# Shaping a minibinder against a DUF2867 protein

The surface that the binder covered was mostly helical. One target helix presented small and aliphatic side chains that gave way to histidines and an arginine, and aromatic residues from neighbouring segments lay alongside it. This surface belonged to a DUF2867 domain-containing protein from Actinomycetota, and the binder was a helical miniprotein of 76 residues.

Target sequence: MEQLSYIDEHVIRIDAPPSRVWDGLRHYVDGFLRSAEHNALGFLLGARPRAGFAIGGVDPEMQLTLTGQHRFSRYELVFELAEARDGGTQLRAQTYADFPGLRGRIYRALVIGTRGHVVATNHILHSVKRQIVGKH

Starting binder: MSKKEKLIVLAKVLIIALSGFGGVVNDVRKEFEEEYRRRKEAAGEPADVDTEEGLEEYLDDFLEYFRRMWEKYWNQ

In silico complex, binder last:
């Protein structure tokens, strides 16, 4: 039962085949989730899981879904890989969320309205790219 | 940066952490620490934060790094 609304998406192109982009994405996400596990702010938000996200679906080299929820929001972050026409891989991050009640609406204004979510999502995408194409 | 500008950047750090992206804040900190350490080594300067002056420089430079990252991605 899908209850979450589409928020937005961001995409980058990475000069690497989908298998390498997939490995880089998985490596980044695994590290990301480990480092967020003891986040005090996630605890105060009532985050489930405590790290803020958990892996909710895996389609190797095609799609990785992260899900989570806390006191003010339920959310999904969906990464999709597709071969680009001119080579390389498009890595797309789609965000779905809801913000129930008055407190959720206030929280949405704070987080979505300031575009903090956009900054965070783009940082993730570019971090994955840096891990894969690295320093030449 | 002025004290007002530093407070604004700190608020942006909190906004990202409040959005469930505390892992991103930590990731940015790690990136910054690598850059800071390399810069200090290249300049022949200590990278430690055991003094008030060292900690202040570290924090000021981190907030500037974070501000640049925010502005880089904010319009995308």
């Amino acid at each position: 039962m899908e209850q979450l609304s589409y928020i937005d998406e961001h995409v980058i192109r990475i000069d690497a085949p989908p298998s390498r982009v997939w490995d880089g994405l998985r490596h980044y996400v695994d590290g990301f989730l480990r480092s967020a596990e003891h986040n005090a702010l996630g605890f105060l938000l009532g985050a489930r899981p405590r790290a803020g996200f958990a892996i909710g679906g895996v389609d190797p080299e095609m799609q990785l879904t992260l899900t989570g929820q806390h006191r003010f929001s339920r959310y999904e972050l969906v990464f999709e890989l597709a071969e680009a026409r001119d080579g390389g891989t498009q890595l797309r991050a789609q965000t779905y969320a809801d913000f129930p009640g008055l407190r959720g609406r206030i929280y949405r204004a704070l987080v979505i309205g300031t575009r903090g979510h956009v900054v965070a999502t783009n940082h993730i995408l570019h971090s994955v790219k840096r891990q894969i194409v690295g320093k030449h | 940066m002025s004290k007002k500008e530093k407070l604004i950047v700190l608020a942006k750090v909190l906004i990202i952490a409040l959005s469930g992206f505390g892992g991103v804040v930590n990731d940015v900190r790690k990136e910054f620490e690598e850059e800071y350490r390399r810069r200090k080594e290249a300049a022949g300067e200590p990278a430690d934060v055991d003094t008030e002056e060292g900690l202040e420089e570290y924090l000021d430079d981190f907030l500037e790094y974070f501000r640049r990252m925010w502005e880089k991605y904010w319009n995308q």

All structures and effects on binding described here were computed, not measured. Each round made a change to the running best, which was initially the starting binder and was replaced only when the prediction improved.

## Helices facing the polar side of the site

Round 1 made the change Y73Q in the binder's third helix, where Tyr73 had lain against Val119, Asn122, His123 and His126 of the target. Predicted binding was weaker, and tyrosine stayed. Glutamine still reached these residues and formed hydrogen bonds with Asn122 and His126, but the binder's Met69 and Trp74 lost contacts. A broad ring probably covered this stretch of helix better than a narrow amide.

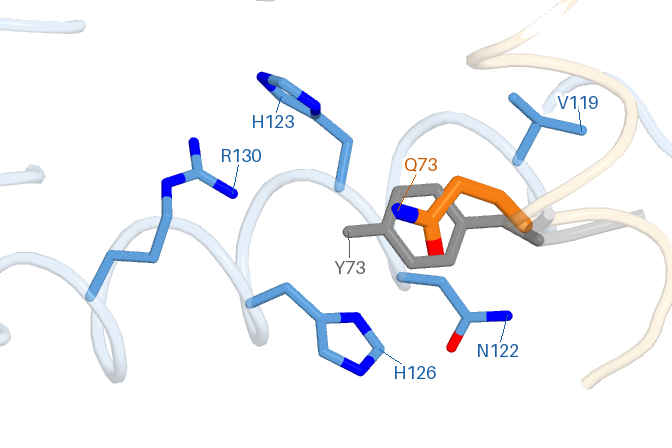
Y73Q, with the old side chain in gray, the new one in orange and target residues Val119, Asn122, His123 and His126 in blue. Only one of the repeated predictions is pictured each time, with dashes for its possible hydrogen bonds; the discussion ignores those that don't recur across predictions.

In round 2, K30H replaced a lysine of the second helix that only grazed the target's Ser35. Predicted affinity hardly moved, and the change was dropped. Histidine found no lasting partner, which suggested that this position lay at the margin of the interface.

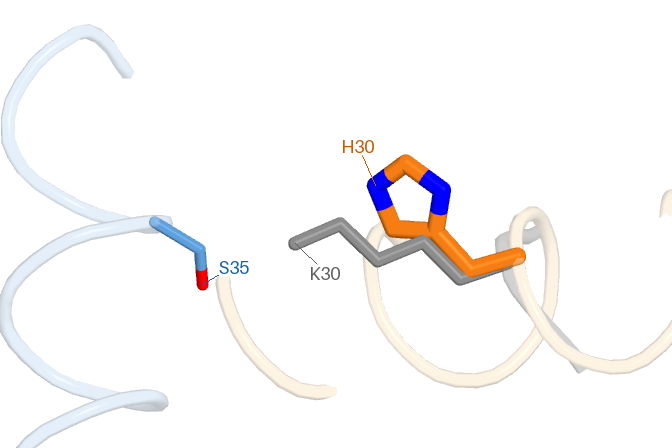
K30H beside the target's Ser35.

## The central loop and its neighbourhood

Round 3 introduced G20P into the loop between the binder's first two helices. Gly20 had made only glancing contact with the target's Gly52, Phe53 and Tyr107. The predicted effect was positive, and this design became the running best. Proline settled against target Phe53 and Tyr75. Its ring offered these aromatic residues a nonpolar surface that glycine lacked, and may also have stiffened the loop.

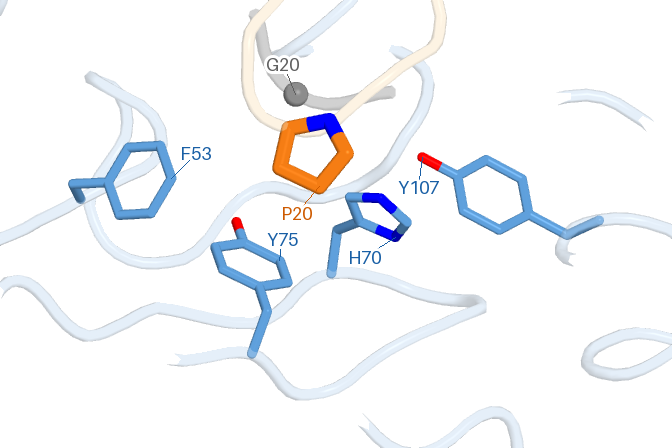
G20P among target residues Phe53, His70, Tyr75 and Tyr107.

The binder's Gly23, early in the second helix, had brushed the target's Phe32 and Asn39 before round 4 made G23I. The change was predicted to be harmless but no help, so it was not kept. Isoleucine rested on target Phe32, Ser35 and Ala36, while binder Val24 lost target Ala120 and binder Asn26 lost its hydrogen bond to Ser35. The gains and losses may have cancelled.

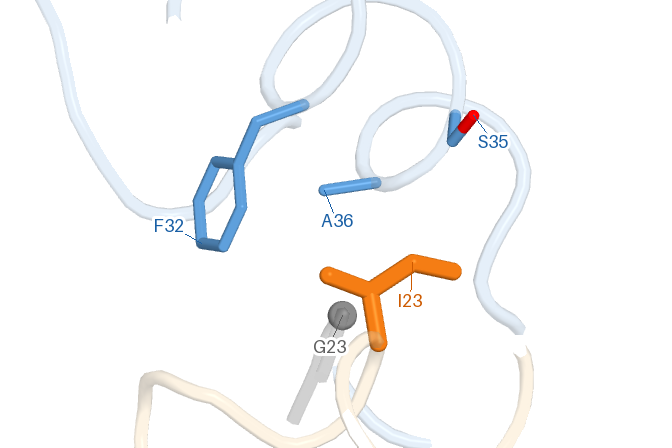
G23I next to the target's Phe32, Ser35 and Ala36.

## Along the third helix

Round 5 tested W74Q. Binder Trp74 had leaned on the target's Arg115 and Val119 and made a backbone hydrogen bond to Arg115. Predicted affinity was higher, making G20P+W74Q the running best. Glutamine kept only the hydrogen bond, but elsewhere binder Ile16 met target Ala120, binder Pro20 met target His70, and binder Tyr73 gained a backbone hydrogen bond to target Asn122. Removing the bulky indole perhaps let the binder sit more comfortably.

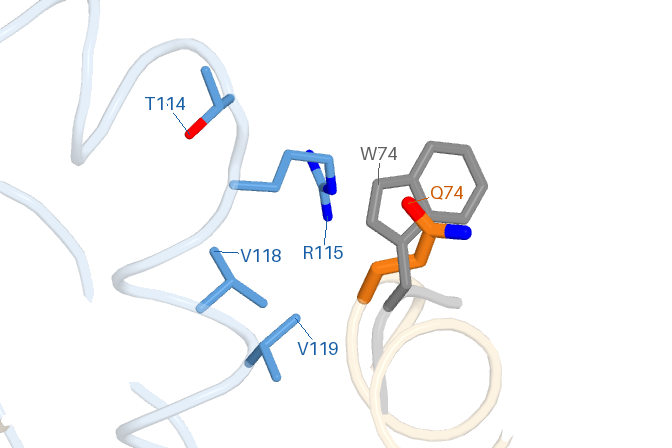
W74Q with target residues Thr114, Arg115, Val118 and Val119.

R67K, in round 6, altered a binder arginine that had no persistent contact with the target. By the model, the variant was about as likely to bind, and arginine remained. Lysine also stayed clear of the target, so this exchange of positive side chains presumably had little to act on.

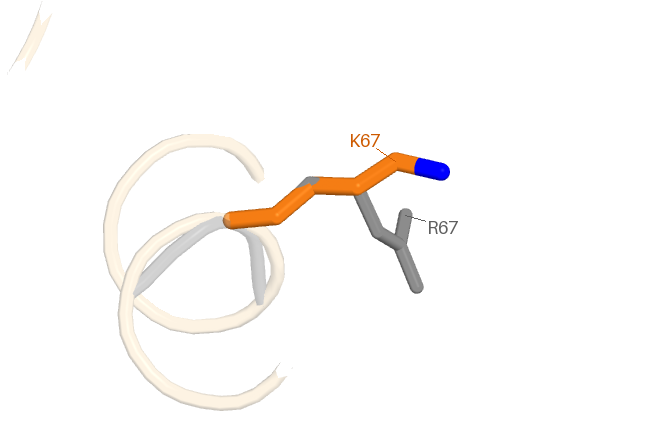
R67K, with no target residue near enough to be drawn.

Round 7 made W70F at a binder tryptophan that had covered the target's Arg115, Gly116 and Val119. Predicted binding was much weaker, and the change was rejected. Phenylalanine held on to Val119 alone. Glycine leaves the backbone of a helix exposed, and the larger indole was probably needed to reach across that flat patch at Gly116.

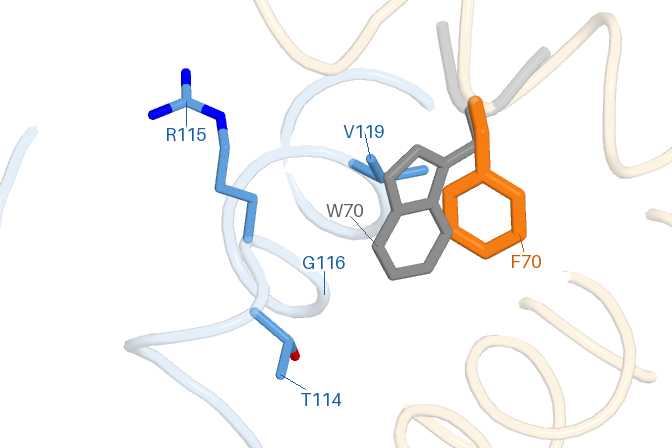
W70F facing the target's Thr114, Arg115, Gly116 and Val119.

In round 8, Y73T replaced the tyrosine that spanned target Val119, Asn122, His123 and His126. The predicted effect was strongly negative, so the running best stood. Threonine merely skimmed the target's Val118, Val119 and Asn122. It was apparently too short to bridge the gap between the helices, which glutamine had at least managed, and its branching near the backbone may also have suited a helix poorly.

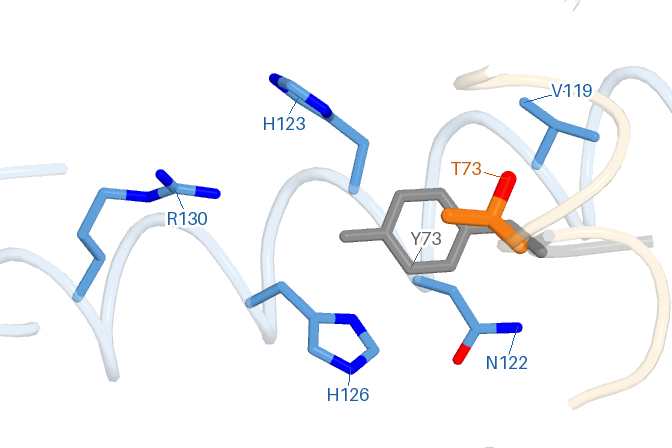
Y73T opposite target residues Val119, Asn122, His123 and His126.

## The first helix and its nonpolar contacts

Round 9 brought A17L to the first helix, where alanine had only just reached the target's Leu41. Predicted affinity was essentially unchanged, and alanine was retained. Leucine made fuller contact with Leu41, but binder Ile16 and Pro20 parted from target Ala120 and His70, respectively. Extra nonpolar bulk here seemed to offer no net benefit.

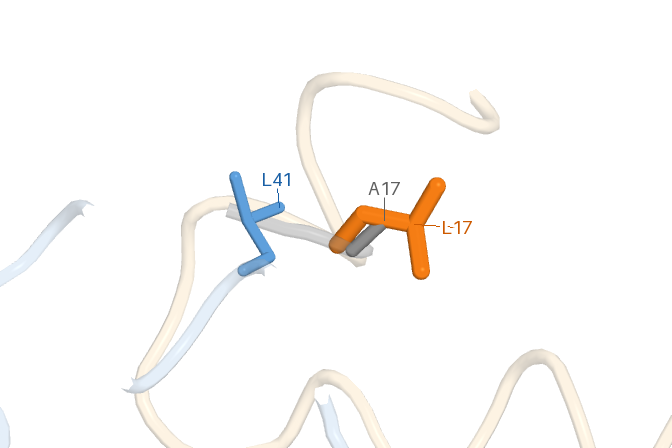
A17L beside the target's Leu41.

Binder Ile15 had nestled against the target's Leu110 and Thr114, and round 10 changed it with I15Y. The model made this design less likely to bind, and it was discarded. Tyrosine lay on target Val111 and Gly116 instead, while the neighbouring binder residue Ile16 lost its hold on target Gly116, Val119 and Ala120. The ring probably intruded on the space that Ile16 had used.

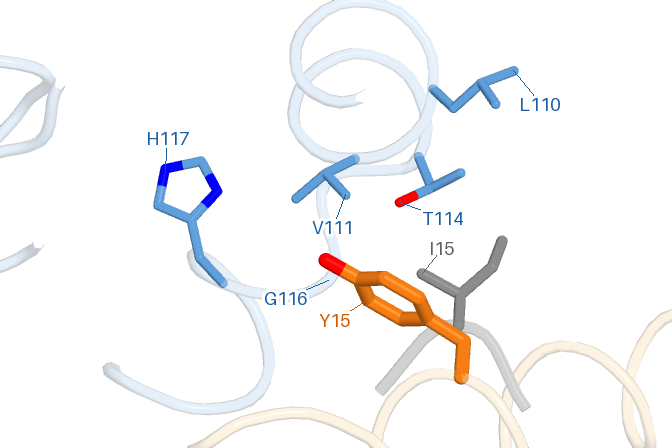
I15Y among the target's Leu110, Val111, Thr114, Gly116 and His117.

## Around the target's His123

Round 11 tried Y73K, again at the tyrosine lying across target Val119, Asn122, His123 and His126. The change was predicted to be harmful and was not adopted. Lysine touched the same residues and kept the backbone hydrogen bond to Asn122, so its list of partners did not explain the result. As with glutamine, a flexible chain may have supplied the reach of tyrosine without its rigid, flat face.

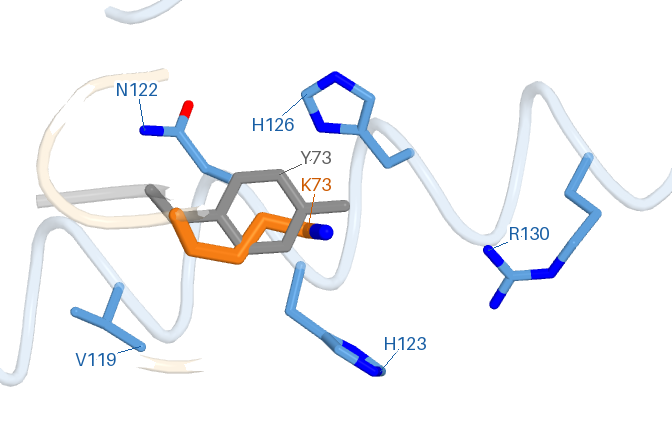
Y73K with target residues Val119, Asn122, His123 and His126.

E31H followed in round 12. Glu31, in the binder's second helix, had formed a hydrogen bond with the target's His123 and a salt bridge with its Arg130. Predicted affinity was lower, and glutamate stayed. Histidine lay against Arg130 and hydrogen-bonded to it, but the salt bridge and the bond to His123 were gone. A largely neutral ring was probably a poor substitute for a negative charge beside arginine.

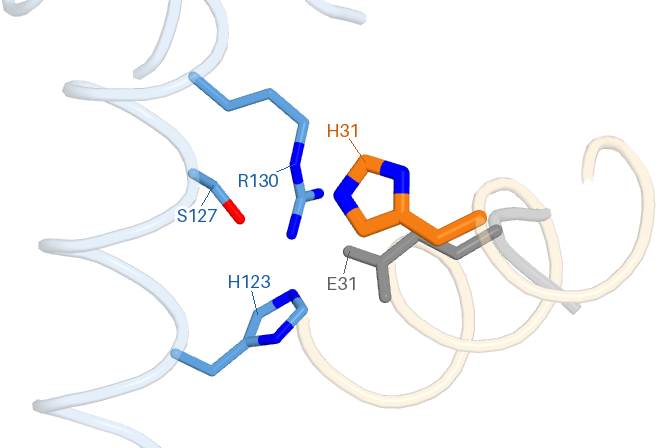
E31H near the target's His123, Ser127 and Arg130.

## The hydrophobic pocket and the edges of the site

Round 13 made L18V near the end of the first helix, where Leu18 had a backbone hydrogen bond to the target's Tyr107. The predicted effect was neutral, and leucine was kept. Valine preserved that bond and touched target Leu41. Because the bond came from the backbone, it plausibly tolerated either aliphatic side chain.

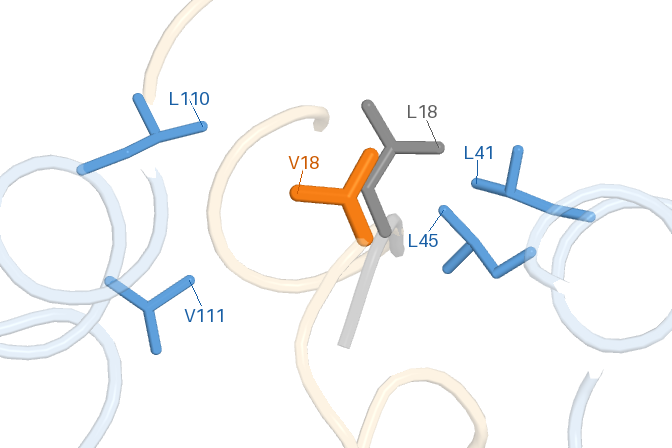
L18V with the target's Leu41, Leu45, Leu110 and Val111.

In round 14, F21Y added a hydroxyl to a binder loop residue that had occupied a pocket formed by target Phe53, Leu77, His117, Ala120 and Ile124. Predicted binding stayed about level, and the change was left out. Tyrosine formed a hydrogen bond with His117 but no longer met Leu77. The new bond may only have repaid the cost of burying a polar group.

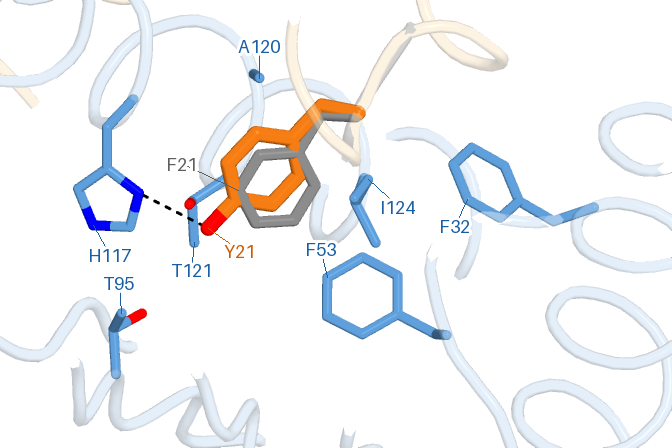
F21Y surrounded by target residues including Phe53, His117, Ala120 and Ile124.

Round 15 altered the binder's C-terminal residue with Q76M. Glutamine had hovered near the target's His10, Val118, Asn122 and His126 with little contact. The design was no more or less likely to bind, by the model, and was set aside. Methionine rested on His126, but a contact made by a presumably mobile chain end may have been worth little.

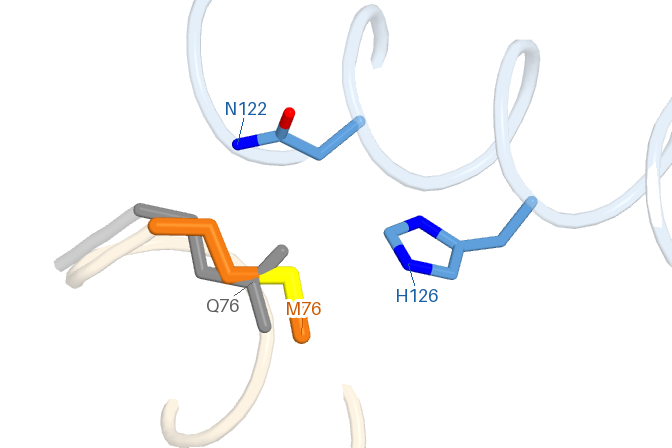
Q76M beside the target's Asn122 and His126.

F21L, in round 16, replaced the phenylalanine that sat among target Phe53, Leu77, His117, Ala120 and Ile124. Predicted binding was stronger, and G20P+F21L+W74Q became the running best. Leucine retained Phe53, Ala120 and Ile124, gave up Leu77 and His117, and picked up the target's Phe32. A smaller side chain may have fitted the pocket with less crowding than either aromatic ring.

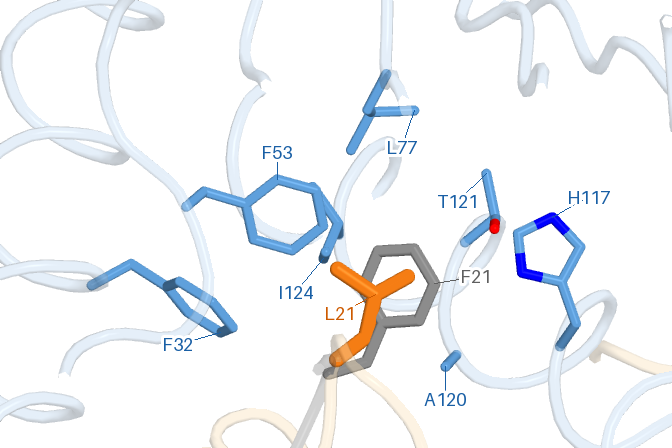
F21L amid the target's Phe32, Phe53, Leu77, His117, Ala120 and Ile124.

Round 17 made Q76L at the terminal glutamine, which in the new running best had a hydrogen bond to the target's His126. Predicted affinity was much the same, so glutamine remained. Leucine traded that bond for contact with target Asn122. Together with the methionine result, this suggested that the chain end had little preference among these side chains.

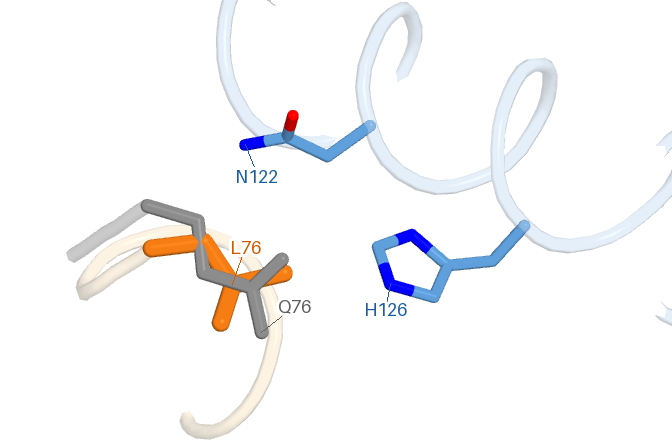
Q76L near target residues Asn122 and His126.

In round 18, L21A shortened the loop leucine that had touched the target's Phe32, Phe53, Ala120 and Ile124. The change was predicted to be harmless, but with no gain it was not carried forward. Alanine scarcely reached any of those residues, so the contacts did not explain why it fared as well. One reading was that the benefit of F21L had come more from removing the ring than from leucine's own packing.

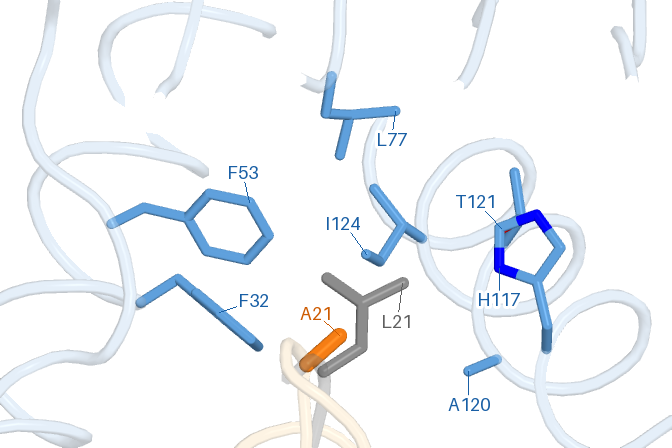
L21A among target residues including Phe32, Phe53, Ala120 and Ile124.

## What the target asked of a binder

The best design overall was G20P+F21L+W74Q. Its predicted binding was far stronger than that of the starting binder, and its interface was modelled with confidence.

Final binder: MSKKEKLIVLAKVLIIALSPLGGVVNDVRKEFEEEYRRRKEAAGEPADVDTEEGLEEYLDDFLEYFRRMWEKYQNQ

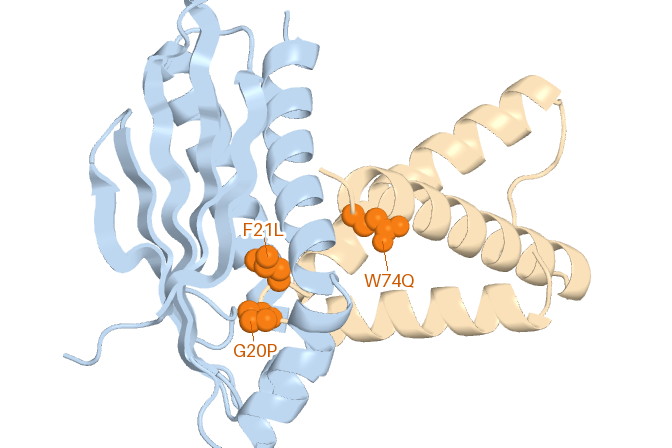
The whole final complex, with the target in pale blue, the binder in pale orange and the side chains changed by G20P+F21L+W74Q as orange spheres.

The predictions favored large aromatic residues along the target helix from Gly116 to His126: tryptophan at binder position 70 and tyrosine at 73. They also favored isoleucine over tyrosine at binder position 15, beside Ile16, and a negatively charged glutamate at 31, opposite the target's Arg130. In the binder's loop, they preferred proline at 20, against target Phe53 and Tyr75, and a nonaromatic residue at 21, where leucine and alanine did about equally well. At binder position 74, glutamine was preferred to tryptophan. The binder's Val24, Val28 and Met69 added nonpolar contacts but were never varied.

By the model, the changes most to be avoided were W70F and Y73T, both of which lost reach across the target helix. Flexible polar chains at binder position 73, a bulky ring at 15 and histidine in place of the charge at 31 were also predicted to be harmful. Added nonpolar contact at binder positions 17, 23 and 76 brought no predicted gain, so the fit of a side chain appeared to matter more than simply touching more of the target.